Designing a minibinder for an acyl carrier protein

The target was the acyl carrier protein from Novosphingobium sp. B1.

Target sequence: MTLPDYITRYLRNPLICPRQDRITDPLATWSDLGMHDGARDLARWEIAMLIEDETGCPMIADDVIEKWETLADVAEAAMWFEGVVV

Starting binder, 93 residues: MSLREEIIEALDEIEENAKSIEEGVEEFVKFLESKGIDVDTDVYAVVYTFFTAFGLAAKGAGGKMTDEQKEYNKDRIREVLIKYMDSVIEKLQ

Here is the predicted structure of the unmutated complex.
């Protein structure tokens, strides 16, 4: 399972994700990516908006977004919304 | 007016006037430094992430969001930044 390109482009910014060597690890947490604590909620919200834009989902629920801890969680969510929204 | 309130007002002005993410980040960093807040790499990363997220929320994710959804997302993102800045301000006092 791989991240969609539009999410990977976001993560490829070392200001957002200091551990660029970890963006291909599906088990990497926000902490493993080197994200600052203050930035993690922001990153979740931005990734959620990127998924909404790409898939046409109008609003991903807050309690879904808050559960994302690893890159695999994000990839699974992206696949799910791509498959649900026509 | 408190420093917290000054930060909120500066964000509102920059949000209204900035023409790019990079311009917004630069202006807010200048503001923070003018108030004696040390902008190290951690603070800079949070500020940068804020402006990328806020810009996407204001744009409405490619125009698919209603005005109501845009405001909700902007409010959520502002709350996260303000909460972070509260912790930064607390270290100065």
């Amino acid at each position: 399972m791989t991240l969609p390109d539009y999410i990977t482009r976001y993560l490829r910014n070392p200001l957002i994700c200091p551990r660029q060597d970890r963006i291909t690890d599906p088990l990497a947490t926000w902490s493993d990516l080197g994200m600052h604590d203050g930035a993690r909620d922001l990153a979740r919200w931005e990734i959620a908006m990127l998924i909404e834009d790409e898939t046409g989902c109008p609003m991903i629920a807050d309690d879904v977004i808050e559960k994302w801890e690893t890159l695999a969680d994000v990839a699974e969510a992206a696949m799910w919304f791509e498959g649900v929204v026509v | 007016m408190s420093l917290r309130e000054e930060i909120i007002e500066a964000l509102d002005e920059i949000e209204e006037n900035a023409k790019s993410i990079e311009e917004g980040v630069e202006e807010f960093v200048k503001f923070l430094e003018s108030k004696g807040i040390d902008v190290d790499t951690d603070v800079y990363a949070v500020v940068y992430t804020f402006f990328t997220a806020f810009g996407l929320a204001a744009k409405g994710a490619g125009g698919k969001m209603t005005d109501e959804q845009k405001e909700y997302n902007k409010d959520r993102i502002r709350e996260v930044l303000i909460k972070y800045m509260d912790s930064v301000i607390e270290k100065l006092q």

Every structure and outcome here came from computational prediction, and none was measured in an experiment.

The first variant changed T to M at position 49 and A to I at position 53, both in the binder's third helix. Its predicted grip on the target neither tightened nor loosened. The methionine kept threonine's contacts with target A39 and L42 and added I16 and A43. The isoleucine extended from target E46 to M49 and L50. However, hydrogen bonds to target E46 from binder T52 and the backbone at position 53 disappeared, perhaps cancelling the added packing. The starting design remained the reference, the best design so far.

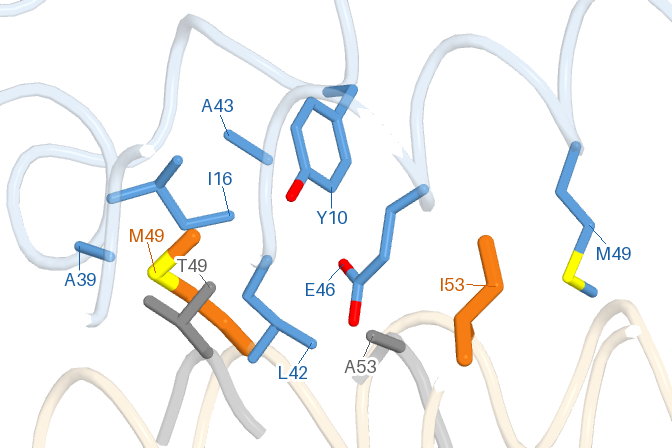
T to M at position 49 and A to I at position 53, with old side chains in gray, new ones in orange, and target residues including I16, L42, E46 and M49 in blue. These views use one predicted model apiece and draw its polar contacts as dashes; the discussion ignores those that don't recur across predictions.

Given N to E at position 73, in the fourth helix, the model expected diminished binding. Both side chains lay against target M49, but glutamate placed a negative charge near target E52, and binder Y72 lost its hydrogen bond to target D62. Repulsion between the acids was the likely cause, and the edit was dropped.

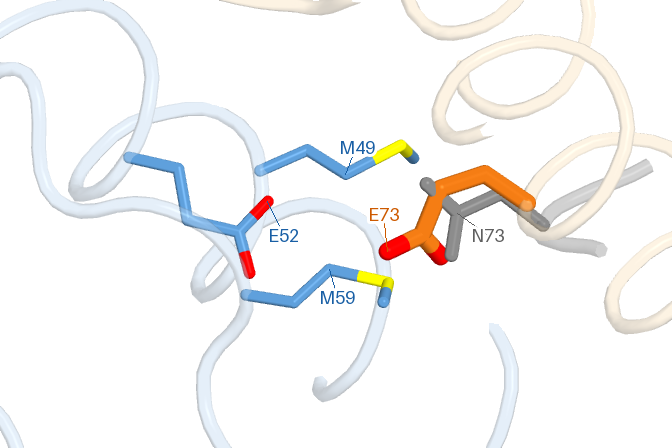
N to E at position 73, with target M49, E52 and M59.

Changing Y to R at position 48, in the third helix, was a large predicted setback. The tyrosine had hydrogen-bonded to target N13 and rested against the loop residues N13, L15 and I16. With arginine, the model could not place the binder reliably, so no new contacts could be read. A flexible, charged chain was plausibly a poor substitute for a ring beside leucine and isoleucine.

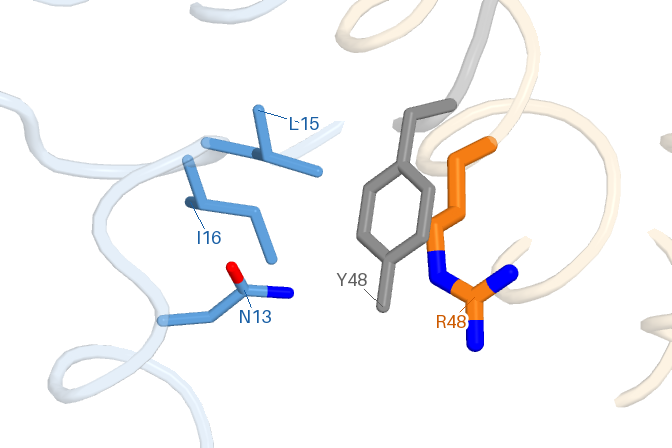
Y to R at position 48, with target N13, L15 and I16.

Y to H at position 72, in the fourth helix, left the binder's predicted hold tighter than that of the reference. Histidine kept the contact with target M59 but gave up tyrosine's hydrogen bond to D62. Meanwhile binder R76 gained a salt bridge to target E52, contact with M59 and a hydrogen bond to the backbone of I60. The smaller ring may have let this neighbor settle against the target, outweighing lost contacts from binder Y44 and Q69. This variant became the reference.

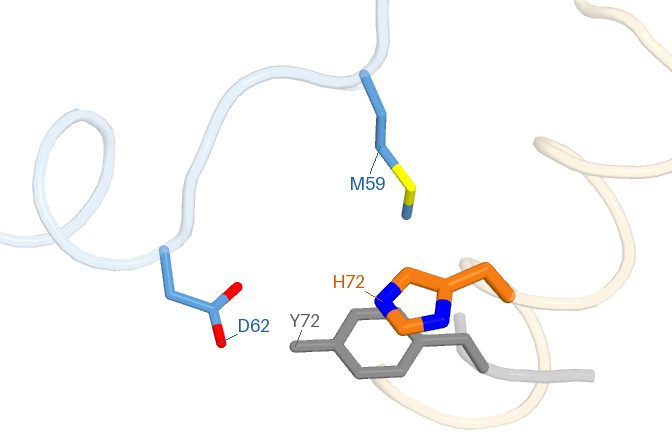
Y to H at position 72, with target M59 and D62.

Y to R at position 48 was tried again on the new reference, and predicted affinity went down. Arginine only grazed target N13 and L15, without tyrosine's hydrogen bond or its contact with I16. The hydrogen bond from binder T52 to target E46 and the salt bridge from binder R76 to target E52 also went. Results on both backgrounds suggested that this loop suited the aromatic ring, and tyrosine stayed.

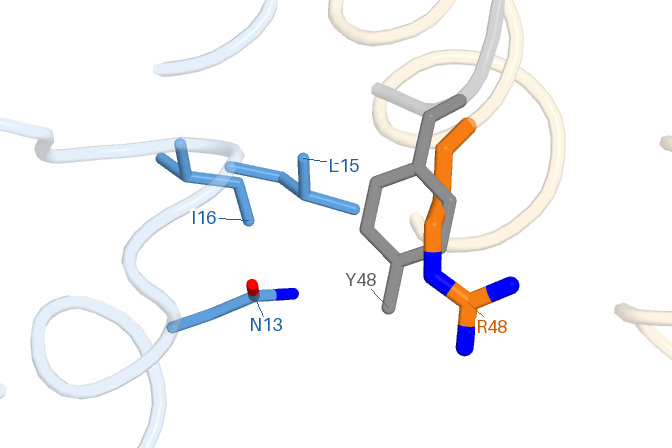
Y to R at position 48, beside target N13, L15 and I16.

Relative to the reference, M to E at position 65 weakened the modelled association. From the loop between the third and fourth helices, methionine had lain across target M49, E52 and D53, with its backbone hydrogen-bonded to D53. Glutamate made no lasting contact, and binder K64 lost its backbone bonds to target D53. An acid was probably ill suited to a patch that already carried negative charge, and the edit was discarded.

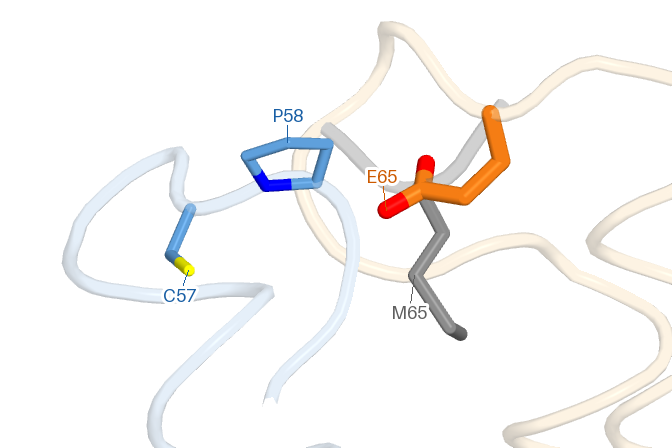
M to E at position 65, with the old binder laid onto the new pose and target C57 and P58 drawn.

The next variant combined T to I at position 49 with R to K at position 76, and its predicted grip tightened. In the reference, threonine touched only target L42, whereas isoleucine also reached I16 and A39, a nonpolar group suited to a hydrocarbon side chain. Lysine kept arginine's contact with target W45 and its salt bridge to D62, but let go of E52, M59 and I60. Better packing at position 49 was a plausible explanation, although neither edit was tested alone. Both were carried forward into the new reference.

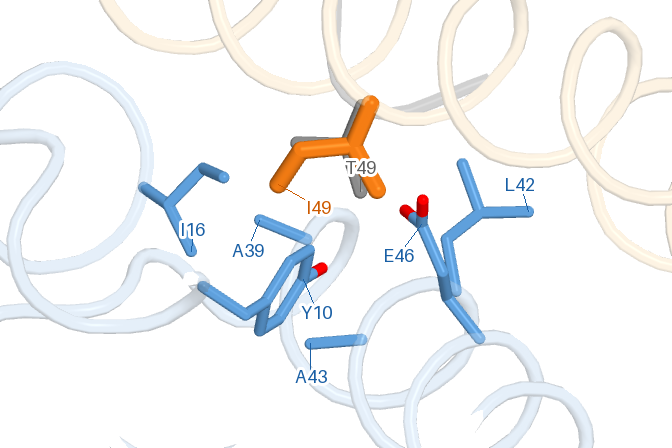
T to I at position 49, with target residues including I16, A39 and L42.

With A to Q at position 57, in the third helix, the model expected poorer binding. Alanine had only brushed target M49. Glutamine made fuller contact, but binder M65 lost its own contact with that residue. The longer polar side chain may have displaced a better partner for the target's methionine, and alanine was retained.

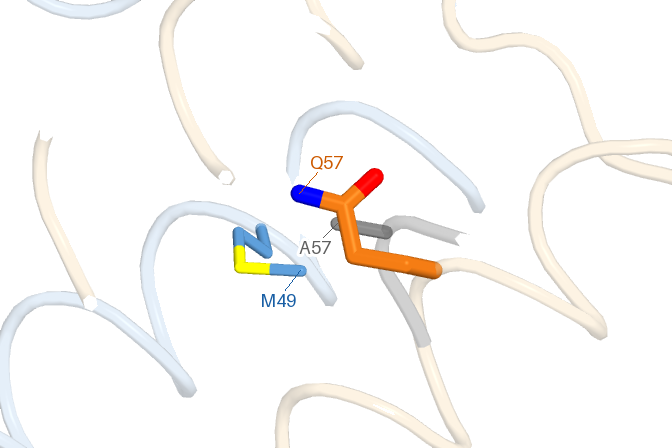
A to Q at position 57, with target M49.

V to A at position 46, also in the third helix, was a neutral change in the prediction. Valine had covered target G38, A39 and L42, while alanine reached only G38. Binder I49 gained contact with target A43, and binder L81 with target L42, so other residues may have made up the loss. The reference stayed as it was.

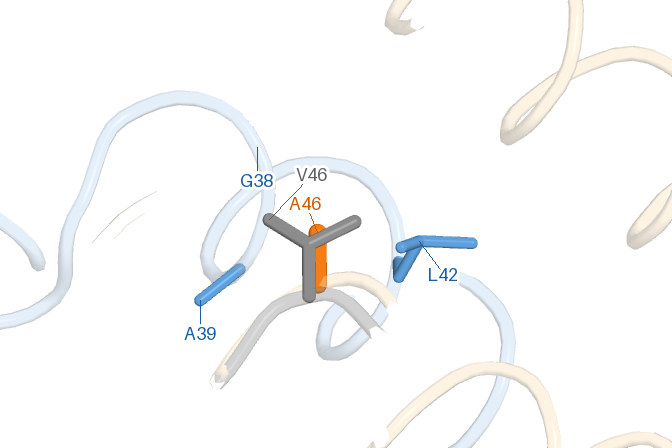
V to A at position 46, with target G38, A39 and L42.

M to I at position 65, together with K to A at position 76, left the predicted hold looser. Isoleucine still touched target E52 and D53, but the contact with M49 and the backbone hydrogen bond to D53 were gone. Alanine remained against target W45 but could not form lysine's salt bridge to D62. Either loss could have mattered, and neither edit was kept.

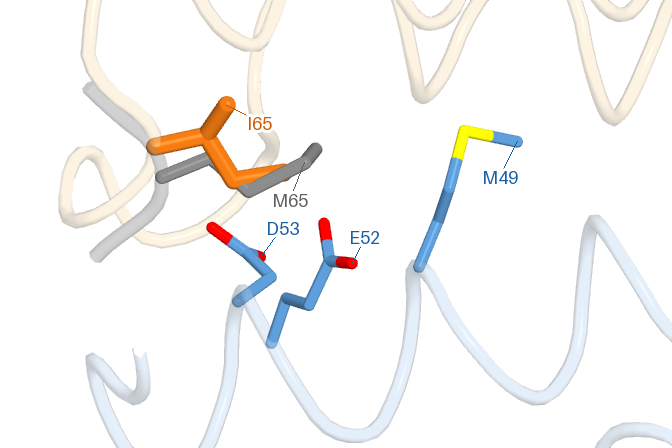
M to I at position 65, with target M49, E52 and D53.

For Y to W at position 44 with A to L at position 53, both in the third helix, predicted affinity fell sharply. Tryptophan met target L15 just as tyrosine had. Leucine added target L42 and M49 to alanine's contact with E46, but the backbone hydrogen bond to E46 was lost. These contacts did not explain so large a fall, nor show which edit caused it. Both were set aside.

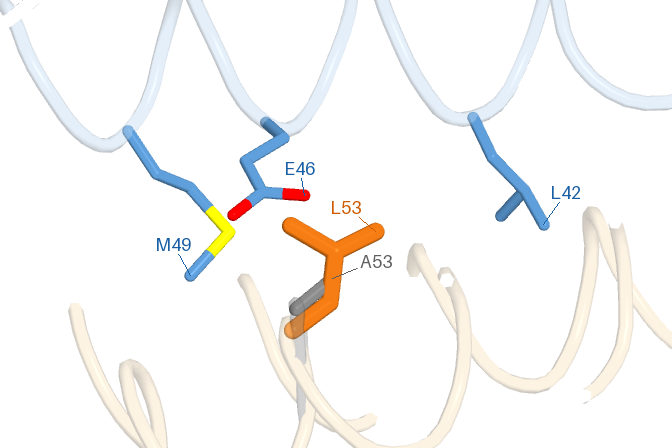
A to L at position 53, with target L42, E46 and M49.

L to V at position 81, in the fourth helix, weakened the computed association relative to the reference. Both side chains made only glancing contact with target L42, and nothing else changed at the interface, so the contacts offered no explanation. Valine favors helices less than leucine does, which might have affected the binder itself. Leucine stayed.

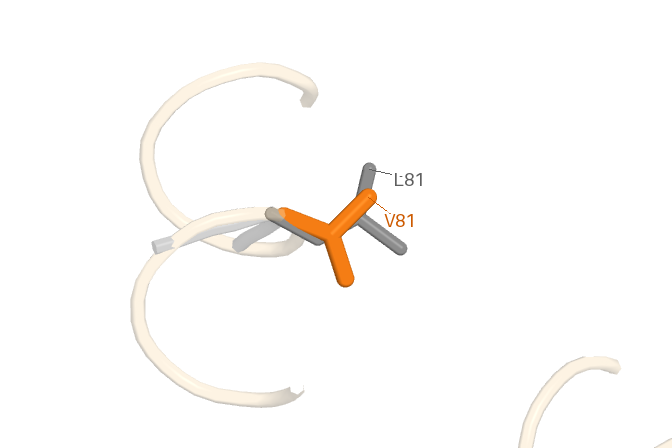
L to V at position 81, with no target residue near enough to be drawn.

With G to N at position 63, in the loop before the fourth helix, the predicted grip was about the same. Asparagine rested against target D53, which glycine had only skimmed, while binder A53 lost its backbone hydrogen bond to target E46. The loop appeared to tolerate asparagine without profiting from it, and the reference was unchanged.

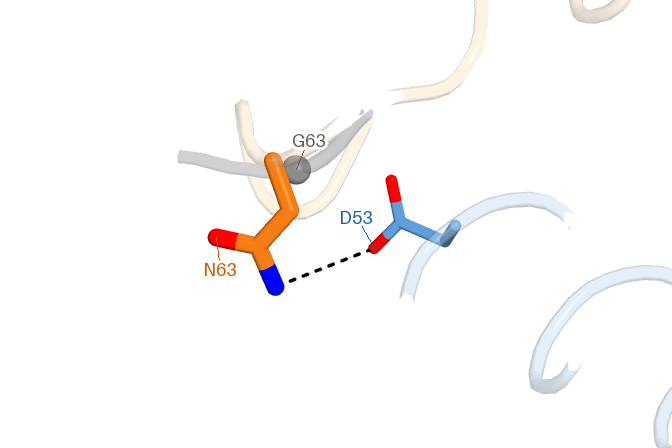
G to N at position 63, with target D53.

Given G to M at position 63 and Y to Q at position 84, the model expected reduced binding. Methionine made hardly any contact with target D53, like glycine, and glutamine in the fourth helix met target G38, like tyrosine. Binder K64 lost its hydrogen bond to the backbone of target D53. This hinted at a disturbed loop, but removing the aromatic ring could also have contributed. Neither edit was carried forward.

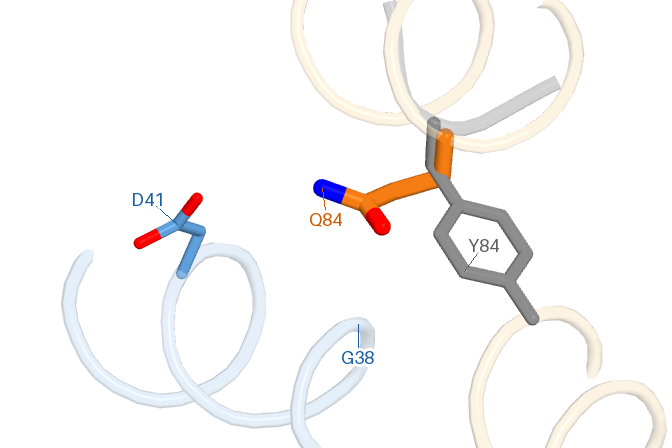
Y to Q at position 84, with target G38 and D41.

T to H at position 52, in the third helix, with V to I at position 80, in the fourth, was a predicted improvement. Histidine preserved threonine's hydrogen bond to target E46 and also lay against E46 and Y10. Isoleucine kept valine's contacts with target D41 and L42 and extended to W45. Each side chain thus kept its role while reaching an aromatic residue, which may have outweighed contacts lost at binder positions 44, 46 and 53. The credit could not be divided, and both edits entered the new reference.

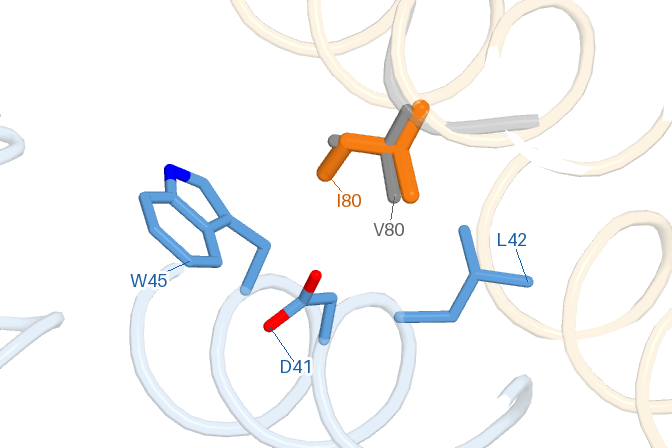
V to I at position 80, with target D41, L42 and W45.

I to V at position 7 left the predicted hold as it was. This position lay in the first helix, where neither side chain made sustained contact with the target. Little effect was to be expected from a conservative edit away from the interface, and it was not adopted.

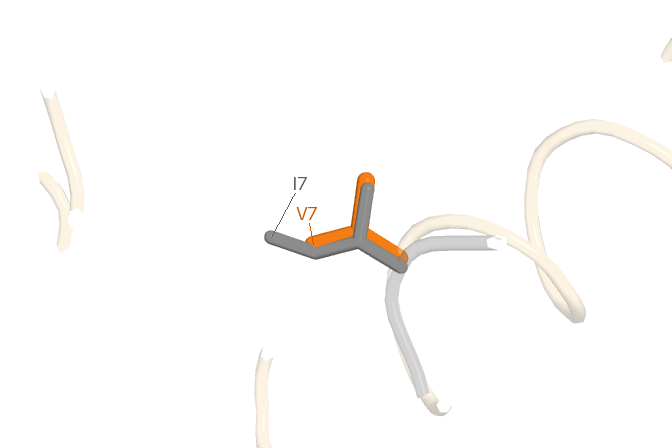
I to V at position 7, with no target residue within drawing range.

For D to Q at position 42, in the third helix, predicted affinity went up. Aspartate had simply rested against target H36. Glutamine kept that contact and added hydrogen bonds to the backbone of target D37 and G38, while binder A57 regained contact with target M49. Glutamine is longer and, unlike a charged aspartate, can donate hydrogen bonds as well as accept them. Removing a negative charge from near the acidic target may also have helped. This variant became the reference.

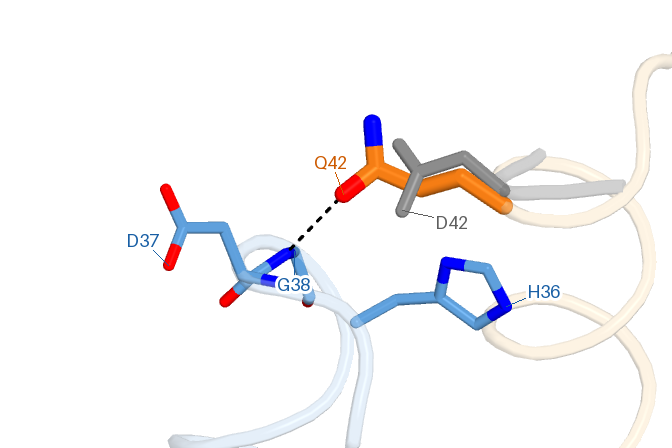
D to Q at position 42, with target H36, D37 and G38.

Relative to that reference, G to A at position 63 weakened the modelled association. Alanine was as marginal a partner for target D53 as glycine, but binder M65 lost its backbone hydrogen bond to target D53, and binder Q42 lost its bond to target G38. Glycine and asparagine adopt unusual backbone angles more readily than alanine or methionine, so a constraint on loop shape would fit all the variants at this position. Glycine was kept.

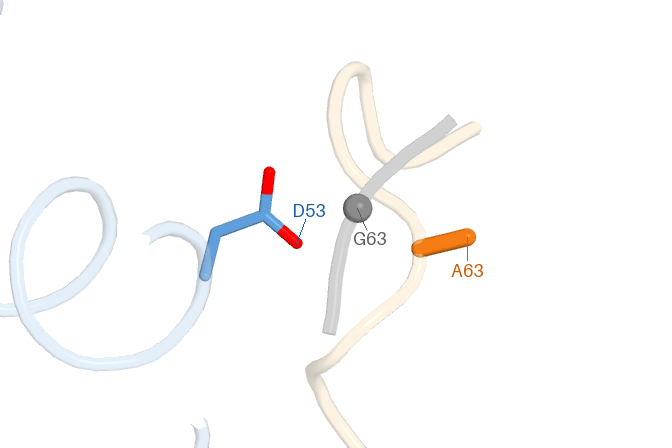
G to A at position 63, with target D53.

With A to R at position 53, the predicted grip loosened greatly. Arginine touched target E46 and M49 but formed no salt bridge with the glutamate. Binder L56 lost contact with target M49, and binder Q42 lost its bonds to the backbone of target D37 and G38. The long, charged side chain may have shifted the third helix. Size alone was an incomplete explanation, since isoleucine had been tolerated here alongside methionine at position 49. The edit was dropped.

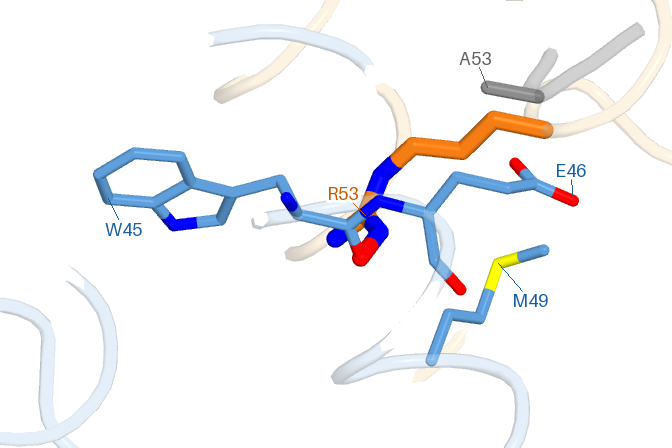
A to R at position 53, with target W45, E46 and M49.

The best design overall was therefore the variant that introduced glutamine at position 42. It carried Q42, I49, H52, H72, K76 and I80 in place of the starting residues. It was predicted to bind far better than the starting design, and its interface was modelled with confidence.

Final binder sequence: MSLREEIIEALDEIEENAKSIEEGVEEFVKFLESKGIDVDTQVYAVVYIFFHAFGLAAKGAGGKMTDEQKEHNKDKIREILIKYMDSVIEKLQ

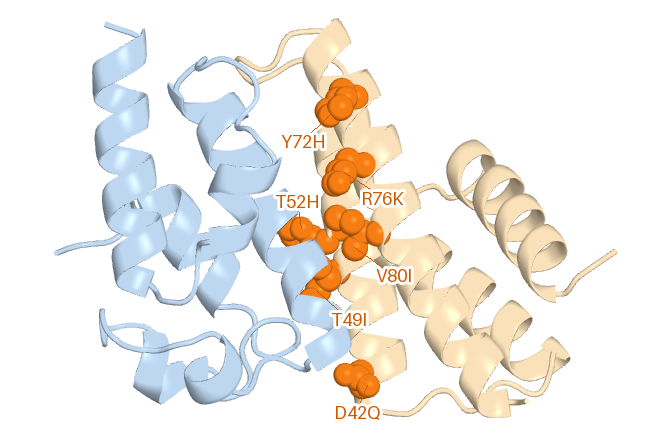
The whole final complex, with the target in pale blue, the binder in pale orange and the side chains that differ from the start as orange spheres.

The predictions favored a binder that covered the target's nonpolar surface with its third and fourth helices and the loop between them. Tyrosine at binder position 48 suited the target's N13, L15 and I16. Isoleucines at binder positions 49 and 80 lay against target L42 and reached I16 and W45 respectively, although each arrived with a second edit. Binder L56 and M65 covered target M49, and both variants that replaced M65 fared worse.

Around this packing, the predictions favored well-placed polar groups. Binder Q42 bonded to the backbone of target D37 and G38, binder H52 bonded to target E46, and binder H72 was preferred to tyrosine beside target M59. The best design also kept a positive charge at position 76 for target D62, a neutral amide at position 73 for target E52, and backbone bonds from binder K64 and M65 to target D53.

The predictions argued against acids at binder positions 65 and 73, near the target's E52 and D53, and against arginine at positions 48 and 53. They also disfavored glutamine at position 57, valine at position 81, and tryptophan at 44 combined with leucine at 53. Alanine was the safest choice at positions 53 and 57, and glycine or asparagine at position 63. Added contacts were not enough by themselves, and several edits that gained some cost the binder others elsewhere.